Researcher: The target is a HAD family hydrolase from Actinomycetes.

Target sequence: MIADRDSDGILTMMMHNNPDKGSPLRGKAMFDEVMGHFGDRVQGIQGIWVCGDNLGGFNEAVRGGASLVSAAKGTWTGRQAARYGLTRARIDEAVPRLDGDFQQVLAAFRR

Starting binder: SFELFLKYLGPADPNSELVFVFEGQIFPVKKTLENIRTLYRGKELLEEIPEVREKGREILRTAPPEEKLERLMELFREEIKKEDQ

The predicted pose of the binder on its target:
Amino acid sequence: MIADRDSDGILTMMMHNNPDKGSPLRGKAMFDEVMGHFGDRVQGIQGIWVCGDNLGGFNEAVRGGASLVSAAKGTWTGRQAARYGLTRARIDEAVPRLDGDFQQVLAAFRR
Amino acid sequence: SFELFLKYLGPADPNSELVFVFEGQIFPVKKTLENIRTLYRGKELLEEIPEVREKGREILRTAPPEEKLERLMELFREEIKKEDQ
Repeated sequence: MIADRDSDGILTMMMHNNPDKGSPLRGKAMFDEVMGHFGDRVQGIQGIWVCGDNLGGFNEAVRGGASLVSAAKGTWTGRQAARYGLTRARIDEAVPRLDGDFQQVLAAFRR
Repeated sequence: SFELFLKYLGPADPNSELVFVFEGQIFPVKKTLENIRTLYRGKELLEEIPEVREKGREILRTAPPEEKLERLMELFREEIKKEDQ
């Protein structure tokens, strides 16, 4: 994992693949270590989804009729952010494919 | 992609804290374009190639704590060079 907390307290996390691939404890433990490292100075989380379970879960929820915001909250990253009180989701970018799914999603999670 | 990742990380910022996380260890990294590029590909290599991952684990087991990050970065640079051949 690569993570960067900027001067405004926004944590950008890059997870290339499914963070819980074959082991739900592996991804969650890594997320918790990063959050523990930065402590109370995290004001928000930004996720960049171009593949994997976050994008797949987002697209599945939207196909099922969820709003973009609701779909983001239901992703793996959205659920982890909620454990830390970052329950307000915003979609800053959603790039469509021709098939109606999204190929790229930028989501932000705040208090 | 790397370009998208770089867009949202923003420029070098002396007040930001960039970290690399591997096998439960957290490594503060100077936020430079070269380091971000190396870590982006290095992270993928660790996830995708078992031999690279085991070399990384060996570094964590055997290197002095203050040398672990630089040896990991050297591993990544070497593997990236192999891809450019």

Nothing here is measured; all structures and effects on binding are a model's predictions.

The binder's loop residue G24 only grazes target E33. In your opinion, does G24H push predicted affinity up or down?

Modeller: Neither direction, it seems. The histidine rests against E33, but this extra contact apparently adds little, and the starting design remains the running best.

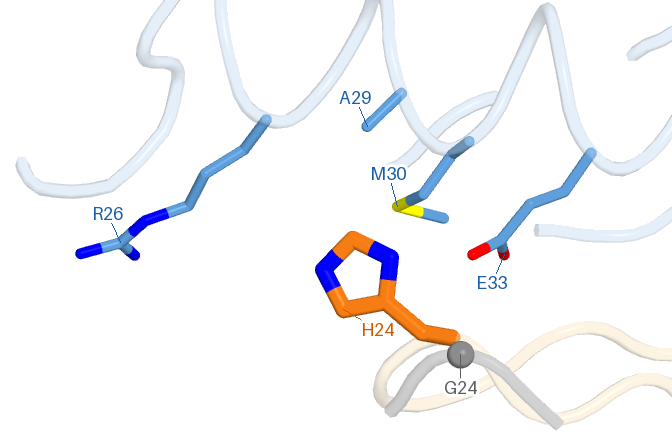
G24H near target R26, M30 and E33, with the old side chain gray, the new one orange and target residues blue. Here and below, any dashes link polar atoms that lie close in one sampled model; the discussion ignores those that don't recur across predictions.

Researcher: Binder E44, in the second helix, has no lasting contact with the target. Is predicted binding lower or higher after E44V?

Modeller: Higher, and this mutant becomes the running best. Valine makes no lasting contact either, though binder F20 now meets target I2. Removing a charge beside the interface may help, but the contacts don't settle the reason.

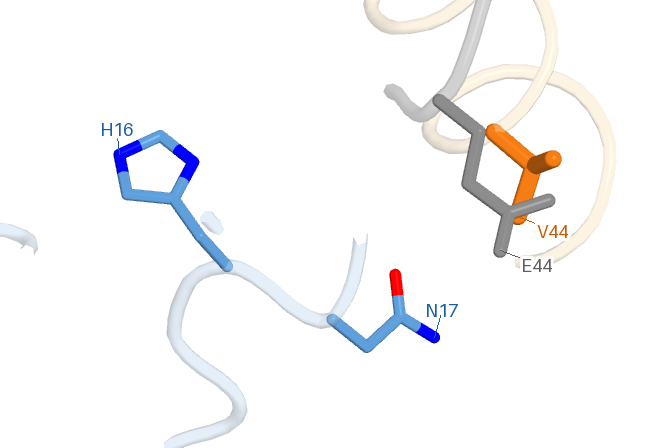
E44V with target H16 and N17.

Researcher: Next door, binder K43 lies against target I2. Which direction does predicted affinity move with K43M?

Modeller: Sharply upward, so M43 is carried forward. It nestles among target M1, M14, M15 and H16, while binder V44 also reaches H16. This methionine-rich patch probably prefers a flexible, nonpolar chain to lysine, whose charge is costly to bury. The gain comes despite a lost hydrogen bond between binder Y8 and target E93.

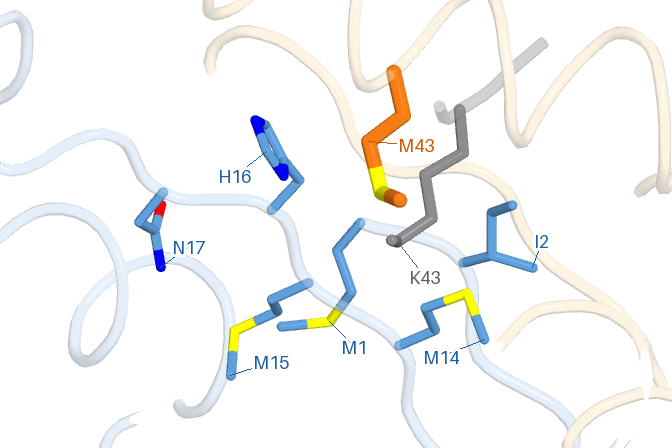
K43M among target M1, I2, M14, M15 and H16.

Researcher: Binder L39, on the same helix, also touches target I2. Assume L39M is introduced. Is binding predicted to drop?

Modeller: Yes, so L39 stays. Methionine still touches I2, but binder F5 loses target T12, and binder N15 loses its backbone hydrogen bond to target R5. Branched leucine may seat the helix better, so what suits position 43 need not suit its neighbours.

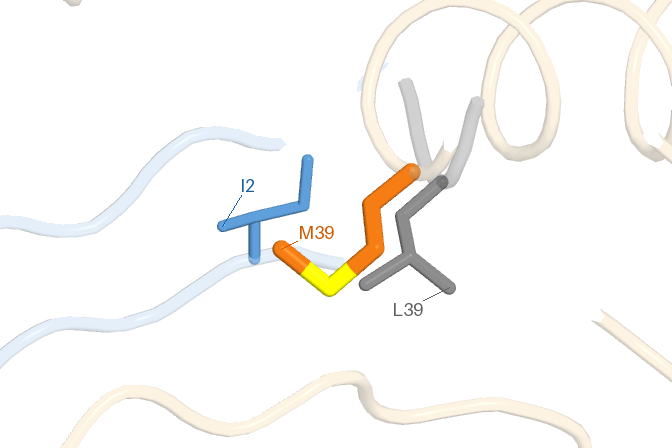
L39M beside target I2.

Researcher: In the first helix, binder L4 sits against target I48 and Q104. Describe the predicted consequence of L4V/L39M, which also changes the leucine beside target I2.

Modeller: Decline. Neither substitution is kept. The shorter valine retains Q104 but no longer reaches I48, while M39 still touches I2. Since L39M is unfavorable alone, I can't say how much the valine contributes.

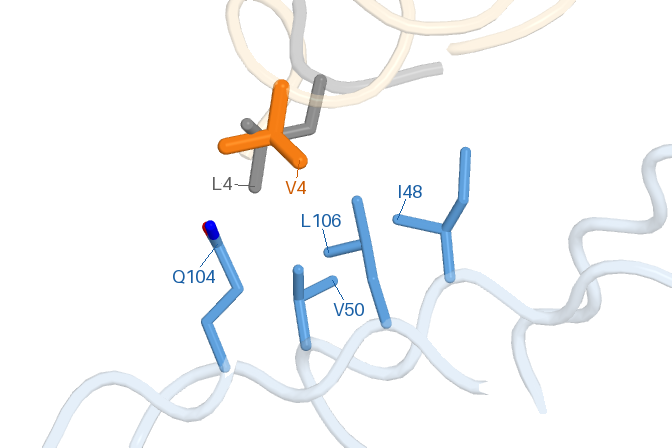
L4V with target I48, V50, Q104 and L106.

Researcher: Binder E47, in the second helix, contacts the target's H16, N17 and N18 and hydrogen-bonds to the N18 backbone. Does L4F/E47G, which also replaces the leucine against I48 and Q104, push predicted affinity up or down?

Modeller: Up, giving a new running best. F4 spreads across target I48, V50, E93, V95, Q104, V105 and L106. Nearby, binder S1 gains hydrogen bonds to Q104, and binder K7 forms a salt bridge with E93. G47 only brushes H16 and N17. An aromatic ring plausibly covers this largely hydrophobic strand surface better than leucine, though the mutant doesn't separate the two substitutions.

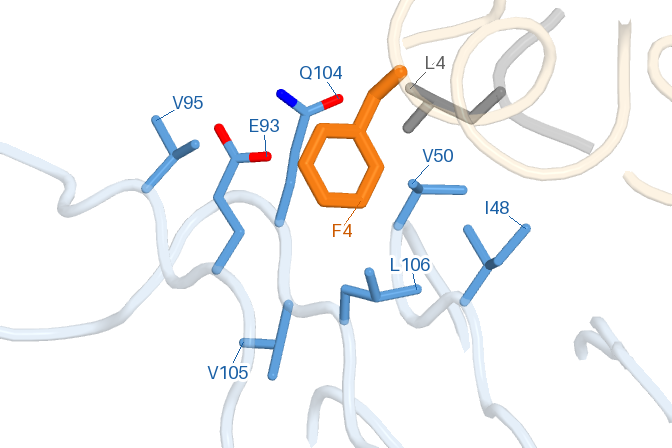
L4F against target I48, V50, E93, V95, Q104 and L106.

Researcher: On the binder's second strand, I26 touches target E33, V34 and H37, while G47 just skims the target's H16 and N17. Is predicted binding lower or higher after I26V/G47E?

Modeller: Lower, so both are discarded. V26 holds on to H37 alone. The restored glutamate regains its loop contacts and adds a salt bridge with target R26, yet binder S1 loses its bonds to Q104. An attractive new charge pair evidently doesn't guarantee a net gain.

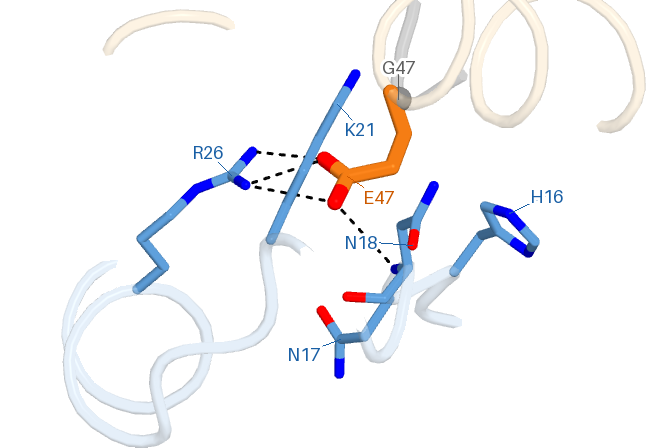
G47E near target H16, N17, N18 and R26, with the old binder laid onto the new pose.

Researcher: Take I26V alone, at that same contact with target E33, V34 and H37. Which direction does predicted affinity move?

Modeller: Downward, and I26 stays. Valine again loses E33 and V34, and a new contact between binder V19 and target H37 doesn't compensate. Isoleucine's extra carbon probably lets it span this face of the target helix. The valine could thus account for the previous decline without any harm from G47E.

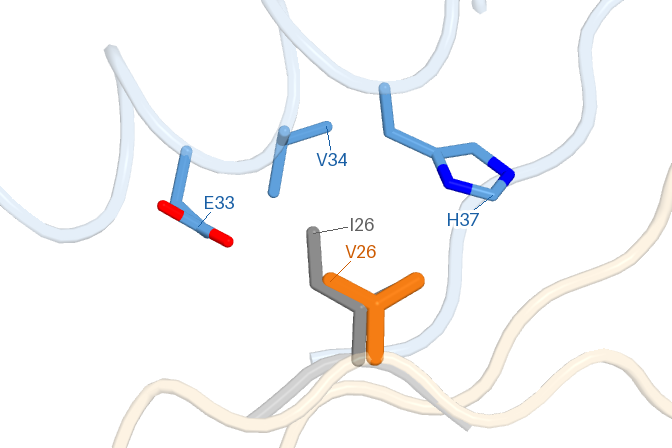
I26V facing target E33, V34 and H37.

Researcher: Binder L18, on the first strand, makes a backbone hydrogen bond to target D4, and binder I36, in the second helix, has no persistent contact. With L18M/I36M, is binding predicted to drop?

Modeller: No, it's predicted to stay about level, and the running best is unchanged. M18 leans on D4, M36 remains out of contact, and binder E17 loses target H37 and F38. Both methionines seem tolerated, unless their effects cancel.

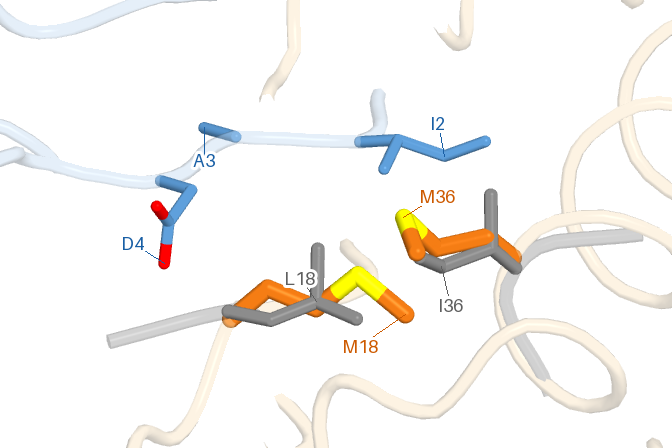
L18M/I36M, with target I2, A3 and D4.

Researcher: Binder V44 lightly touches target M14, H16 and C51, and L18 has that backbone bond to D4. What is predicted for L18I/V44L?

Modeller: Improvement. Both substitutions enter the running best. I18 rests on D4, and the longer L44 settles against C51. Isoleucine's branching generally favors strands, while leucine suits helices better than valine does. Either could help, and neither is isolated here.

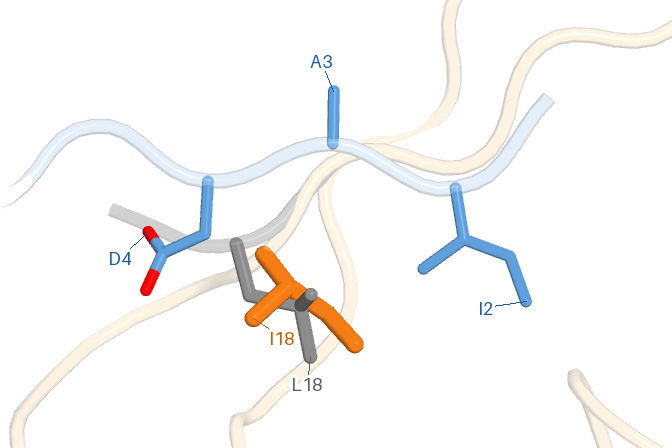
L18I beside target I2, A3 and D4.

Researcher: Binder F4 covers the target patch around I48, V50 and L106. Binder V19 pairs its backbone with target A3 and touches H37 and F38. Would you expect F4G/V19A to push affinity up or down?

Modeller: Down, and by a long way in the prediction, so neither is kept. G4 hardly reaches the patch, and binder Y8 loses its hydrogen bond to E93. A19 preserves the backbone pairing and F38 contact but gives up H37. Both remove hydrophobic surface, and glycine may also loosen the first helix, so the blame could be shared.

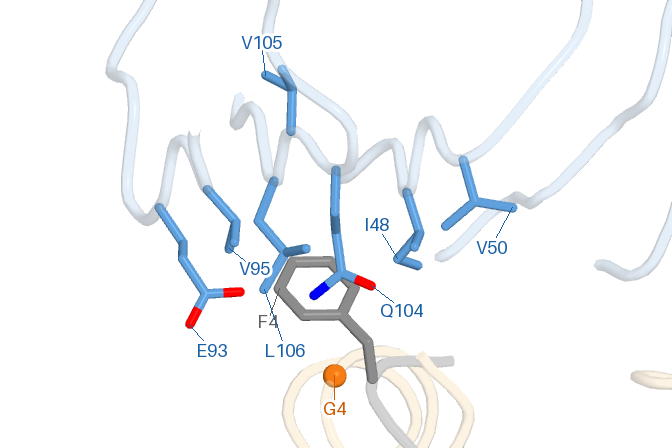
F4G with target I48, V50, V95, Q104 and L106.

Researcher: Binder F20, on the first strand, only skims target M1 and I2. Is predicted binding lower or higher after F4L/F20N, which also changes the ring on the I48 patch?

Modeller: Far lower, and the running best stands. The model can't place this binder reliably, so there are no new contacts to interpret. Leucine occupies position 4 in earlier designs that do dock, which casts suspicion on F20N. F20 might support the binder's own fold, but that is an inference.

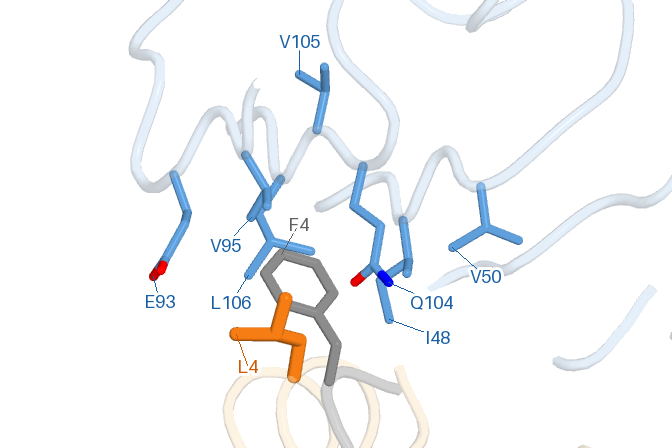
F4L with target I48, V50, V95, Q104 and L106.

Researcher: Binder E23, in a loop, makes glancing contact with target R26. Which direction does predicted affinity move with E23K?

Modeller: Nowhere much, so E23 stays. Lysine makes no sustained contact with the target. If even a charge reversal near arginine matters so little, this position probably faces mostly solvent.

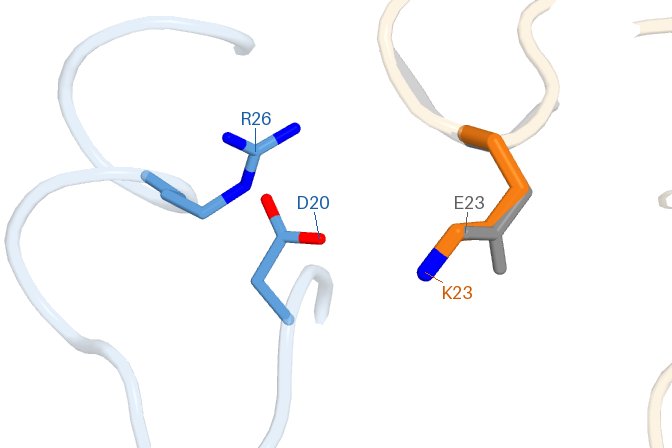
E23K near target D20 and R26.

Researcher: Binder K31, also in a loop, forms a salt bridge with target D4, and binder L39 touches I2. Assume K31L/L39M is introduced. Is binding predicted to drop?

Modeller: Yes, steeply, and both are set aside. Leucine can't pair with aspartate and loses contact with the target, while M39 keeps I2. The decline is larger than for L39M alone, suggesting that the salt bridge matters, although that comparison involves an earlier design.

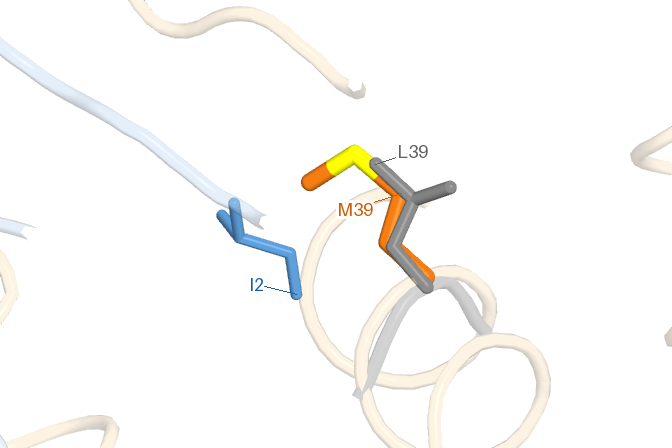
L39M next to target I2.

Researcher: Binder F5 lies against target I2, M14 and I48, beside the patch under F4. What verdict describes the prediction for F4L/F5K?

Modeller: Decline. It's a large one, so both phenylalanines stay. No trustworthy arrangement of the complex emerges. Lysine would bring a charge onto a nonpolar surface just as the neighbouring ring is removed, a plausible cause, though I can't divide the effect between them.

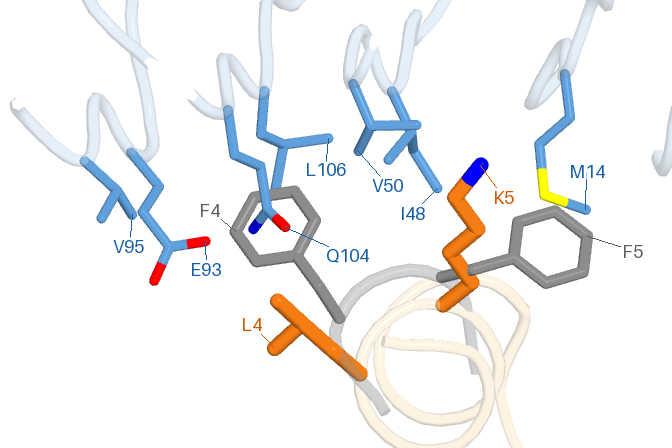
F4L/F5K with target M14, I48, V50 and L106.

Researcher: Binder F4 touches target I48, V50, E93, Q104, V105 and L106. Does F4V alone push predicted affinity up or down?

Modeller: Down, so F4 remains. Valine reaches only Q104. Binder S1's hydrogen bonds to Q104 and binder K7's salt bridge with E93 also disappear. This isolates position 4, and suggests that the ring both covers the patch and positions the helix for those polar contacts.

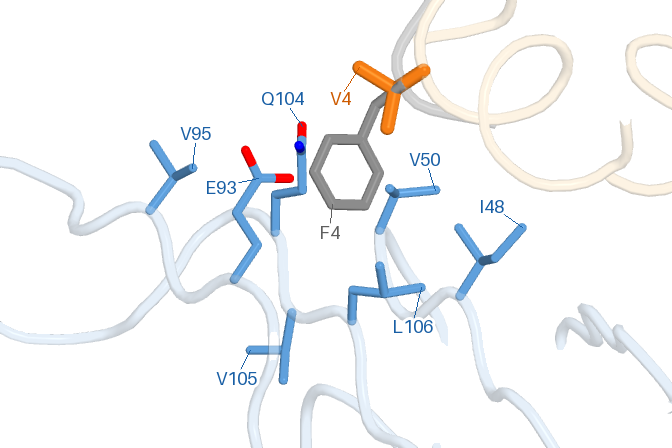
F4V facing target I48, V50, E93, Q104 and L106.

Researcher: With F4 on that same patch as the reference, is predicted binding lower or higher after F4M?

Modeller: Much lower, and it isn't kept. Methionine also touches only Q104, and both K7 and Y8 of the binder lose their bonds to target E93. Length and hydrophobicity apparently can't replace a flat, rigid ring. The contacts don't clearly explain why it fares worse than valine.

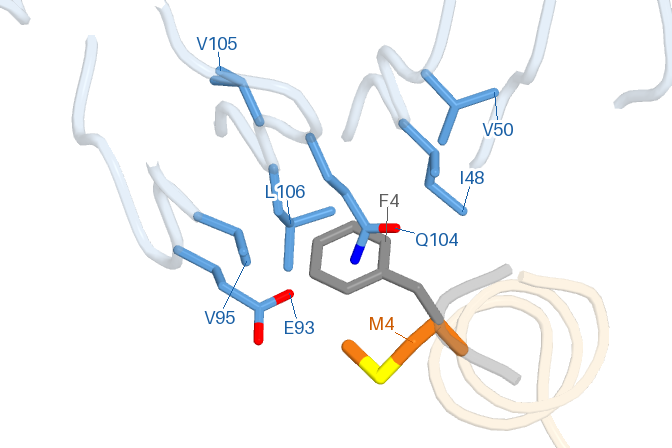
F4M facing target I48, V50, E93, Q104 and L106.

Researcher: Which design is best overall, and what does this target want from a binder?

Modeller: The best carries L4F/L18I/K43M/E44L/E47G. It is predicted to bind far better than the start, with a confidently modelled interface.

Final binder: SFEFFLKYLGPADPNSEIVFVFEGQIFPVKKTLENIRTLYRGMLLLGEIPEVREKGREILRTAPPEEKLERLMELFREEIKKEDQ

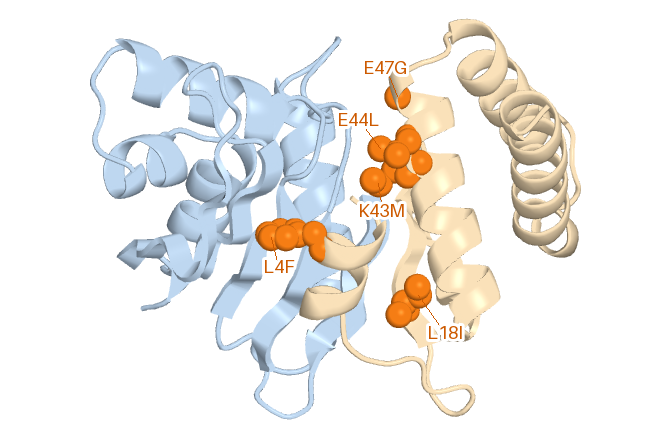
The final complex, with the target pale blue, the binder pale orange and side chains that differ from the start as orange spheres.

The predictions favor nonpolar side chains shaped to each patch. Binder position 4 wants an aromatic ring over target I48, V50 and L106, with F5 and Y8 alongside. Position 43 prefers methionine to lysine against target M1, M14 and M15. Isoleucine suits position 26 on the target helix, and leucine suits 39 against I2. Position 44 does better with valine than glutamate, and the best design has leucine there, touching C51.

Around these, the modelled interface relies on binder V19 and V21 pairing backbones with target A3 and M1. Its polar links join binder K31 to target D4, K7 and Y8 to E93, and S1 to Q104.

The predictions argue against replacing F4 with valine or methionine, shortening I26, or putting methionine at 39. Less certainly, because the evidence comes from paired substitutions, they discourage polar residues at binder positions 5 and 20 and removing the charge at 31. The changes tried at binder loop positions 23 and 24 offer little either way.